Substitutions in a minibinder against an Erwinia PIR superfamily protein

Target sequence: MQNDDSKRCLNISPVKEVSACLHSSEMEKKREYNNAYTAFIKNINLNKKDFINYDDVINGISKAKEFYDGYIRNECFAFASQLIKDSPAYQGIYSQCMINFYRQRIDFYKTYDFE

Starting binder sequence: SEEEEKEKELDIADLKKFLKPFAYFNGESVSSSSSSSSENFGLSPETRETFLQFAKAFYPELSEEEIEAIARSVYESSQ

Predicted starting complex, target first:
Amino acid sequence: MQNDDSKRCLNISPVKEVSACLHSSEMEKKREYNNAYTAFIKNINLNKKDFINYDDVINGISKAKEFYDGYIRNECFAFASQLIKDSPAYQGIYSQCMINFYRQRIDFYKTYDFE
Amino acid sequence: SEEEEKEKELDIADLKKFLKPFAYFNGESVSSSSSSSSENFGLSPETRETFLQFAKAFYPELSEEEIEAIARSVYESSQ
Repeated sequence: MQNDDSKRCLNISPVKEVSACLHSSEMEKKREYNNAYTAFIKNINLNKKDFINYDDVINGISKAKEFYDGYIRNECFAFASQLIKDSPAYQGIYSQCMINFYRQRIDFYKTYDFE
Repeated sequence: SEEEEKEKELDIADLKKFLKPFAYFNGESVSSSSSSSSENFGLSPETRETFLQFAKAFYPELSEEEIEAIARSVYESSQ
């Protein structure tokens, strides 16, 4: 199911370790997201001659990533802020929210074809 | 103790706010058709188990029975 990345953290007994495990999973997914972005850009560069407006494509995609990073941080902050600030549940919801958004964008970078 | 009861009340209030974002970010697609959904708080059986495990981890002062009752109440109030 979705969020299988976070389920592995349930095998940890202490509450603080569950939240820290979720944060580690978030950081790992963030690395995957940045790698997917880099691969997406690399594929565009390999096919540079196929783009009539290459500079606009690259600039748009780079700007879109910048805005996506800001968007998801603020939205996940808002959702987590319904809970007691800095509690394990607060941190857990924030991390799960971020993992979900990273996963969606990874899927986009890996499946989108400019044909 | 009085302090334990007060802390438990805070955890109950916090747990009531936990269910909906949990369901949302764990990709739960809620079918509108099932009356047995109250037993599962509107979650699939697998997601229900995951919810209970995270809730027990995050709210260790609450028993599983208390967590289930609170989650069911939250779901029913939202119908």

All structures and binding outcomes here are computed predictions, and none has been measured in an experiment.

The first variant changes binder glutamine 53 to valine, in helix 2, where the glutamine lies against target Leu10. The substitution likely makes the binder neither tighter nor looser. Valine reaches the same leucine, suggesting that the contact does not need an amide. The starting design is kept.

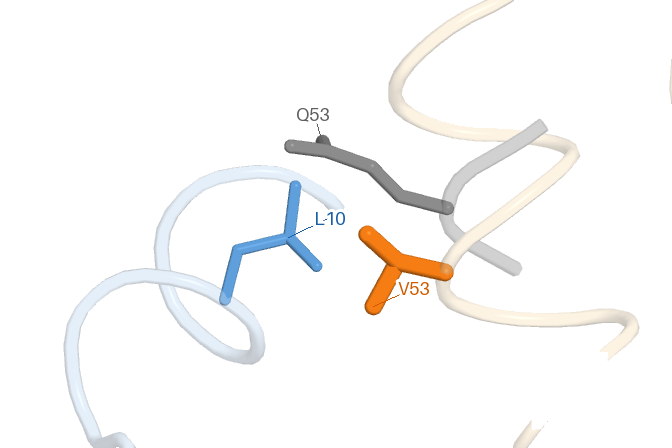
Glutamine 53 to valine beside target Leu10, with the old side chain gray, the new one orange and target residues blue. In every panel, a dashed line is a polar contact in that particular model; the description keeps to bonds found in a majority of the models.

Next come lysine 17 to phenylalanine and phenylalanine 58 to leucine. Lys17, in helix 1, grazes target Gln82 and Leu83, while Phe58, in helix 2, rests on target Val18, Pro88 and Ala89. Predicted engagement is reduced, and the binder has no reliable placement. Leucine may fill the ring's space poorly, but either substitution could be responsible.

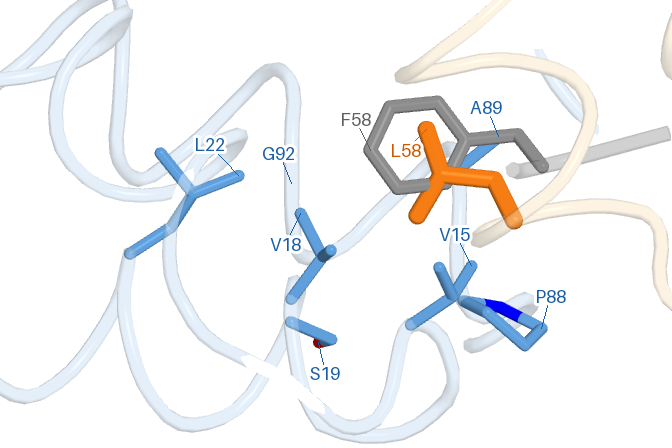
Phenylalanine 58 to leucine near target Val18, Pro88 and Ala89.

Proline 60 to aspartate alters a binder loop residue with no lasting target contact. This variant is modelled as about as good a binder as the starting design. Aspartate also stays clear of the target, which probably explains why the charge matters little. It is not adopted.

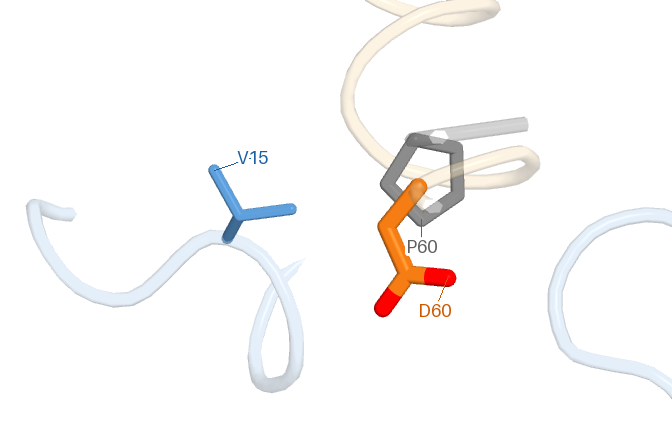
Proline 60 to aspartate, with target Val15.

Phenylalanine 25 to serine is paired with phenylalanine 58 to valine. Phe25, in helix 1, covers target Phe79 and Cys97, and Phe58 meets target Val18, Pro88 and Ala89. Predicted binding is impaired, and the complex cannot be modelled with confidence. Shrinking both rings plausibly removes too much nonpolar surface, though their shares cannot be separated.

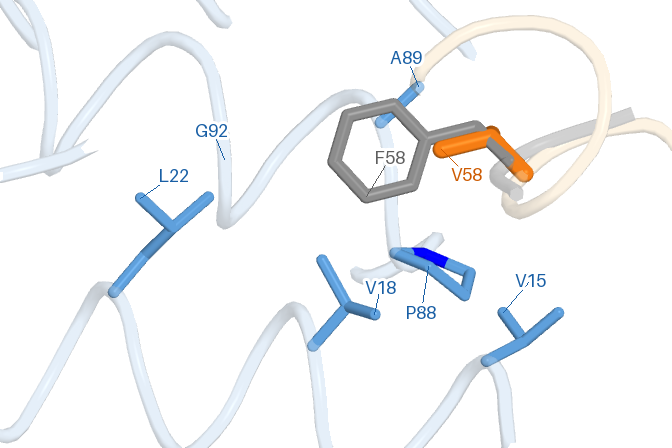
Phenylalanine 58 to valine, laid onto the earlier design's pose near target Val18, Pro88 and Ala89.

Phenylalanine 54 to glutamine replaces a helix 2 ring that touches target Ser6, Leu10, Val18 and Leu22. With this substitution, predicted binding improves. Gln54 gives up that packing and hydrogen-bonds to target Gln96. Binder Phe25 also gains target Gln96 and Asn100, and binder Asn26 bonds to target Ser6. A slimmer, polar side chain may let the helices settle more favorably. This becomes the best design so far.

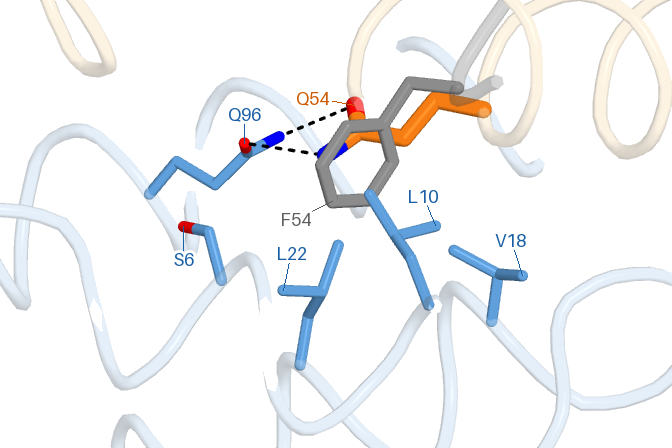
Phenylalanine 54 to glutamine among target Ser6, Leu10, Val18, Leu22 and Gln96.

Leucine 10 to aspartate changes a residue in the binder's helix 1 that has no persistent contact with the target. It likely makes the binder looser than the best design so far. Aspartate makes no steady contact either, so the interface offers no explanation. Its low helix propensity may unsettle the binder itself.

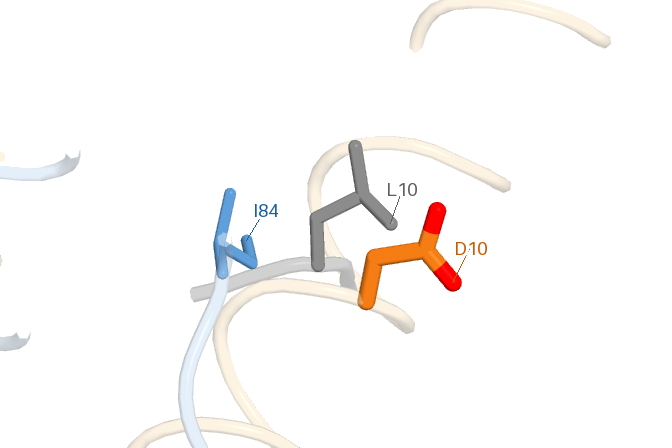
Binder leucine 10 to aspartate, with target Ile84.

Proline 21 to leucine comes with threonine 50 to isoleucine. Pro21, in helix 1, touches target Ile93, and Thr50, in helix 2, touches target Leu10. Computed engagement is improved. Leu21 spreads across target Phe79, Gln82, Leu83 and Ile93, while Ile50 reaches target Asn3, Lys7 and Leu10. Both add nonpolar packing, and removing proline may steady the helix, but neither can be credited alone. Both are carried forward.

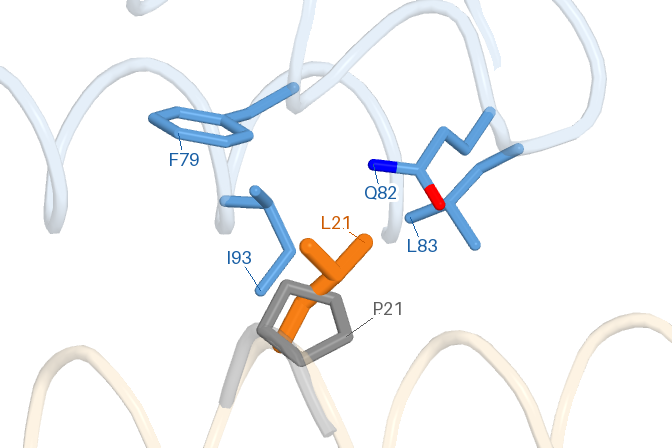
Proline 21 to leucine beside target Phe79, Gln82, Leu83 and Ile93.

Leucine 21 to isoleucine reshapes the side chain now lying on target Phe79, Gln82, Leu83 and Ile93. The variant is predicted to be a worse binder than the best design so far. Ile21 misses Phe79, and binder Asn26 loses its hydrogen bonds to target Ser6 and Gln96. Since the two residues are isomers, shape probably matters: leucine branches farther from the backbone and seems to reach Phe79 more easily.

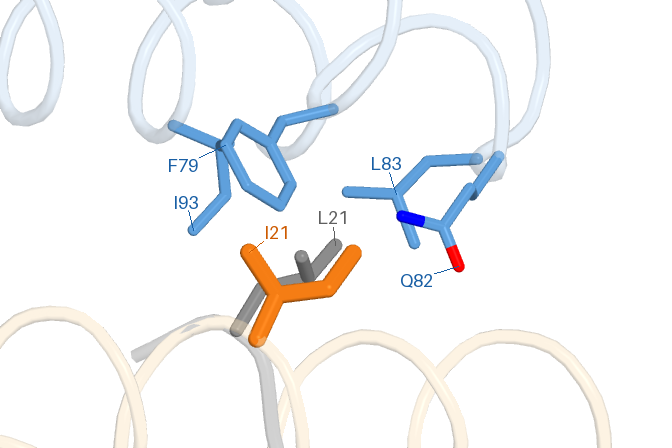
Leucine 21 to isoleucine beside target Phe79, Gln82, Leu83 and Ile93.

Glutamine 54 to tyrosine and alanine 57 to methionine both fall in helix 2. Gln54 bonds to target Gln96, and Ala57 sits against target Val15 and Val18. Modelled binding is impaired. Tyr54 trades the Gln96 bond for one to the backbone of target Ser6 and touches target Leu10, Val18 and Leu22, while Met57 adds target Leu10. As with the original phenylalanine, a ring at 54 may fit less well than glutamine despite its packing, although methionine could also be the cause.

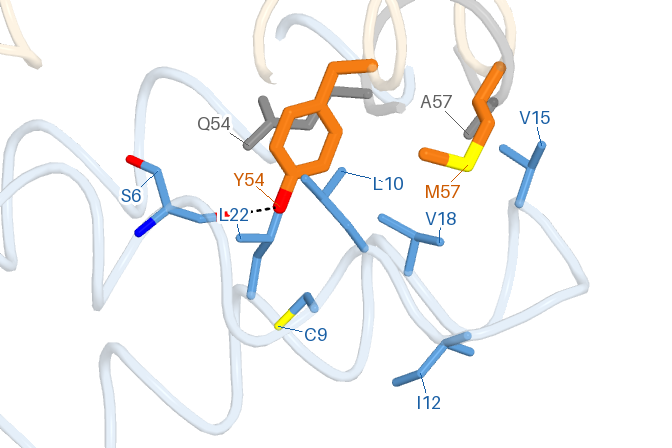
Glutamine 54 to tyrosine and alanine 57 to methionine near target Ser6, Leu10, Val15, Val18 and Leu22.

Leucine 21 to tyrosine is combined with isoleucine 50 to glutamine. Leu21 contacts target Phe79, Gln82, Leu83 and Ile93, and Ile50 contacts target Asn3, Lys7 and Leu10. With this pair, predicted binding weakens sharply, and no dependable arrangement emerges. Tyrosine may be too bulky, glutamine too polar, or both.

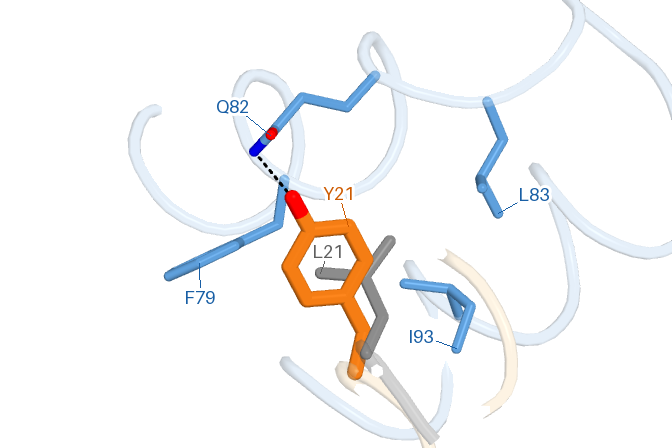
Leucine 21 to tyrosine near target Phe79, Gln82, Leu83 and Ile93.

Phenylalanine 22 to leucine changes a helix 1 residue that only brushes target Ile93 and Gln96. It likely makes the binder much looser. Binder Leu22 brushes the same residues, so its own contacts do not account for the drop. Elsewhere, binder Asn26 and Thr47 lose hydrogen bonds to target Ser6 and Asn3, respectively. The ring may brace the binder's helices in position.

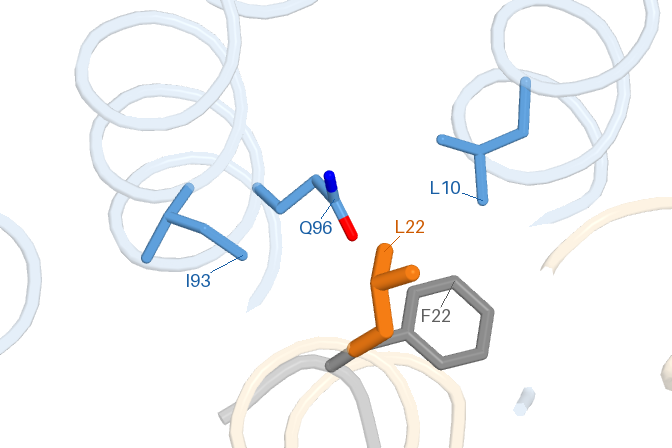
Binder phenylalanine 22 to leucine near target Leu10, Ile93 and Gln96.

Threonine 47 to histidine accompanies phenylalanine 58 to valine, both in helix 2. Thr47 hydrogen-bonds to target Asn3, and Phe58 lies on target Val18, Ser19, Pro88 and Ala89. Predicted engagement is greatly reduced, leaving the binder's position uncertain. Every variant that shrinks Phe58 has fared worse, which suggests the ring matters, but each carries a second substitution.

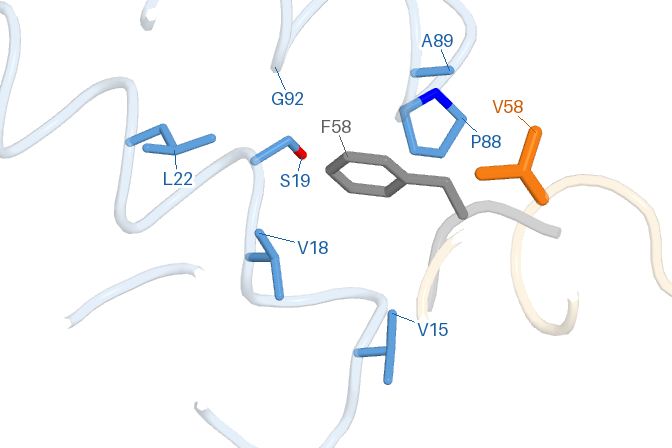
Phenylalanine 58 to valine near target Val18, Ser19, Pro88 and Ala89.

Aspartate 14 to isoleucine replaces a helix 1 residue that touches target Leu83 and Ile84 and hydrogen-bonds to the Ile84 backbone. The variant is computed to be a far worse binder. Ile14 keeps only Leu83, and the salt bridge from binder Glu46 to target Lys7 also disappears. Although the nearby target side chains are greasy, this loop apparently needs a partner for its backbone, which isoleucine's side chain cannot supply.

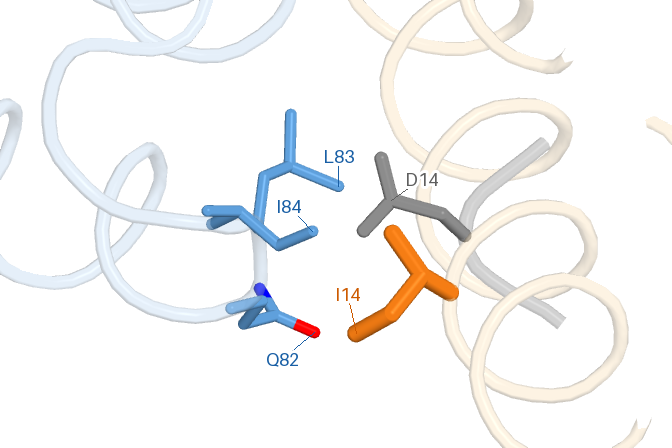
Aspartate 14 to isoleucine beside target Gln82, Leu83 and Ile84.

Phenylalanine 58 to tryptophan enlarges the ring resting on target Val18, Ser19, Pro88 and Ala89. Predicted binding is severely impaired. Trp58 retains all of these but Ser19, while binder Asn26 and Thr47 lose their bonds to target Ser6 and Asn3. The larger ring may shift the whole binder. Alongside the smaller replacements, this points to a site that suits phenylalanine's size.

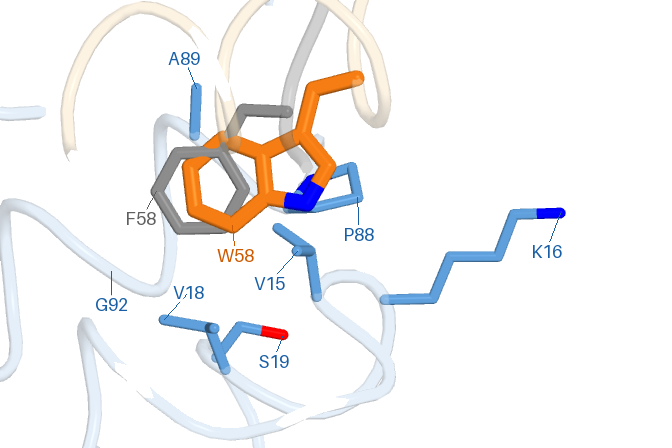
Phenylalanine 58 to tryptophan among target Val18, Ser19, Pro88 and Ala89.

Aspartate 14 to phenylalanine is joined by phenylalanine 25 to glutamine. Asp14 holds the backbone of target Ile84, and Phe25 meets target Phe79, Cys97 and Asn100. With both substitutions, modelled binding weakens greatly. Phe14 touches target Leu83 and Ile84 without the hydrogen bond. Gln25 contacts target Phe79, Ile93 and Cys97 and bonds to the Ile93 backbone. The missing Ile84 bond echoes the isoleucine variant, though an amide on the nonpolar patch may also be costly.

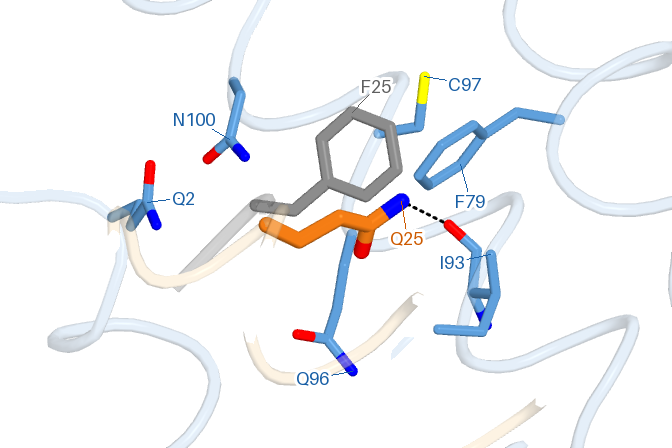
Phenylalanine 25 to glutamine near target Phe79, Ile93, Cys97 and Asn100.

Glutamate 46 to glutamine removes the charge from a helix 2 residue that forms a salt bridge with target Lys7. It likely leaves the binder about as tight as the best design so far. Gln46 still lies against the lysine without the bridge, so the charge pair seems to add little, perhaps because water competes for it. Glu46 stays.

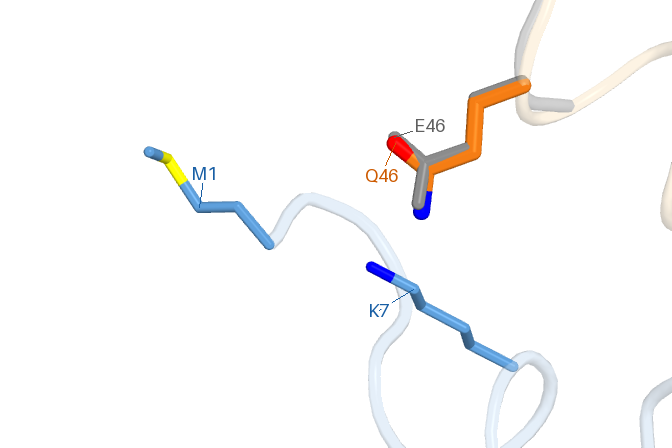
Glutamate 46 to glutamine near target Met1 and Lys7.

Phenylalanine 25 to leucine changes the ring that meets target Phe79, Cys97 and Asn100. Predicted engagement is improved. Leu25 fits against target Phe79, Ile93, Gln96 and Cys97, and its backbone hydrogen-bonds to target Asn100. A smaller side chain that is still hydrophobic may nestle more closely into this target helix. Binder Asn26 loses its bonds to target Ser6 and Gln96, so those appear dispensable. This becomes the best design so far.

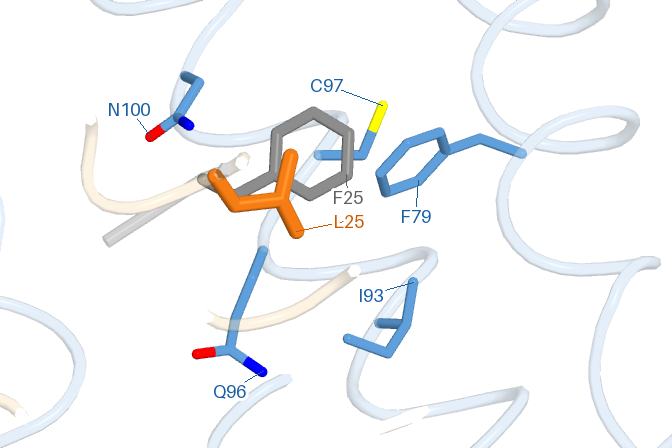
Phenylalanine 25 to leucine among target Phe79, Ile93, Gln96, Cys97 and Asn100.

Serine 31 to glycine alters a binder loop residue with no consistent target contact. The variant is expected to bind about as well as the best design so far. Glycine also stays off the target, and the loop presumably tolerates the extra flexibility. The substitution is not kept.

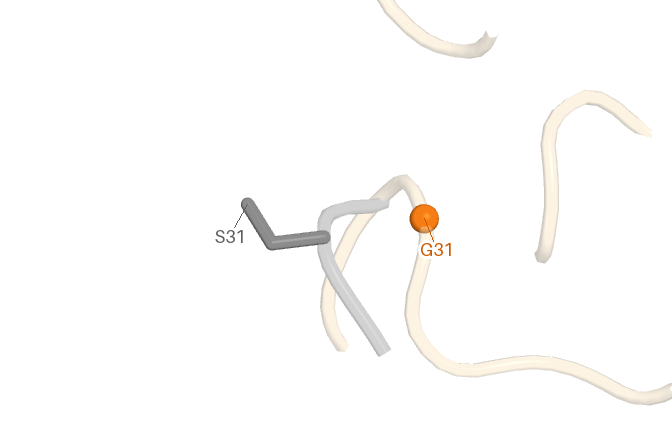
Serine 31 to glycine, with no target residue close enough to be drawn.

Lysine 17 to glutamate is tried with tyrosine 24 to phenylalanine, both in helix 1. Lys17 skims target Gln82 and Leu83, and Tyr24 leans on target Phe79. Predicted binding is essentially unchanged. Glu17 sits more firmly on Gln82 and Leu83, and Phe24 keeps Phe79. Unless their effects cancel, neither the charge at 17 nor the hydroxyl at 24 matters much. Neither substitution is retained.

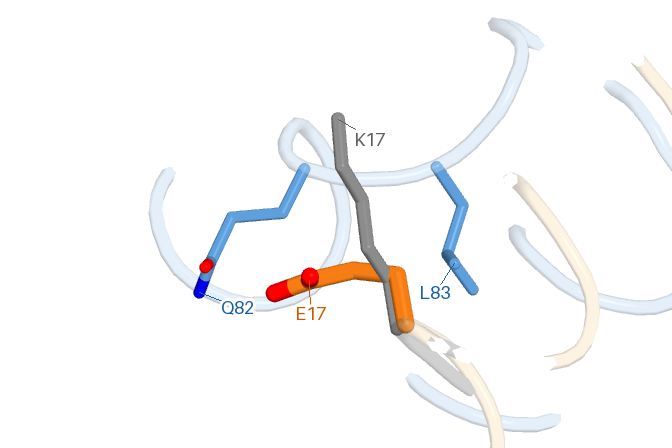
Lysine 17 to glutamate beside target Gln82 and Leu83.

The best design overall carries proline 21 to leucine, phenylalanine 25 to leucine, threonine 50 to isoleucine and phenylalanine 54 to glutamine. It is predicted to bind far better than the starting design, with a confidently modelled interface.

Final binder sequence: SEEEEKEKELDIADLKKFLKLFAYLNGESVSSSSSSSSENFGLSPETREIFLQQAKAFYPELSEEEIEAIARSVYESSQ

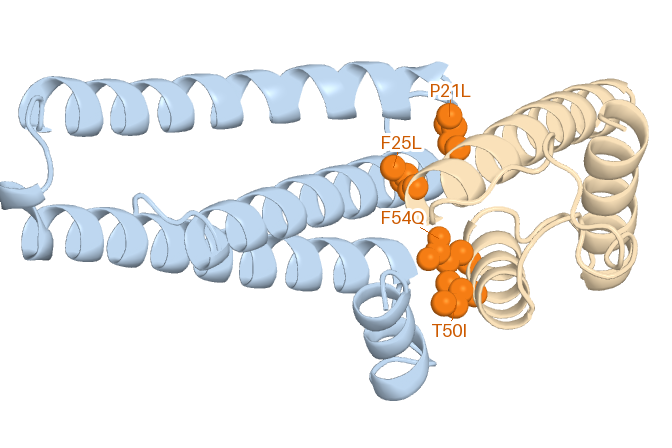
The whole final complex, with the target pale blue, the binder pale orange and side chains that differ from the start as orange spheres.

Against this target, the predictions favor a hydrophobic face on binder helix 1, with Phe18, Leu21, Tyr24 and Leu25 covering the patch formed by target Phe79, Leu83, Ile93 and Cys97. Leucine is preferred to isoleucine at 21 and to phenylalanine at 25. On helix 2, they favor phenylalanine at 58 against target Val18, Pro88 and Ala89, and are consistent with a nonpolar residue at 50 beside target Leu10. They also favor polar side chains with specific partners: binder Asp14 for the backbone of target Ile84, and binder Gln54 for target Gln96. Binder Phe22 is worth keeping despite its faint contact.

The predictions argue against a nonpolar residue at binder position 14, a ring at 54, resizing Phe58 and aspartate at 10. Polar residues at 25 and 50 also look unpromising, though they appear only in paired substitutions. Binder positions 31, 46, 53 and 60 tolerate the replacements tried, with little predicted gain or loss.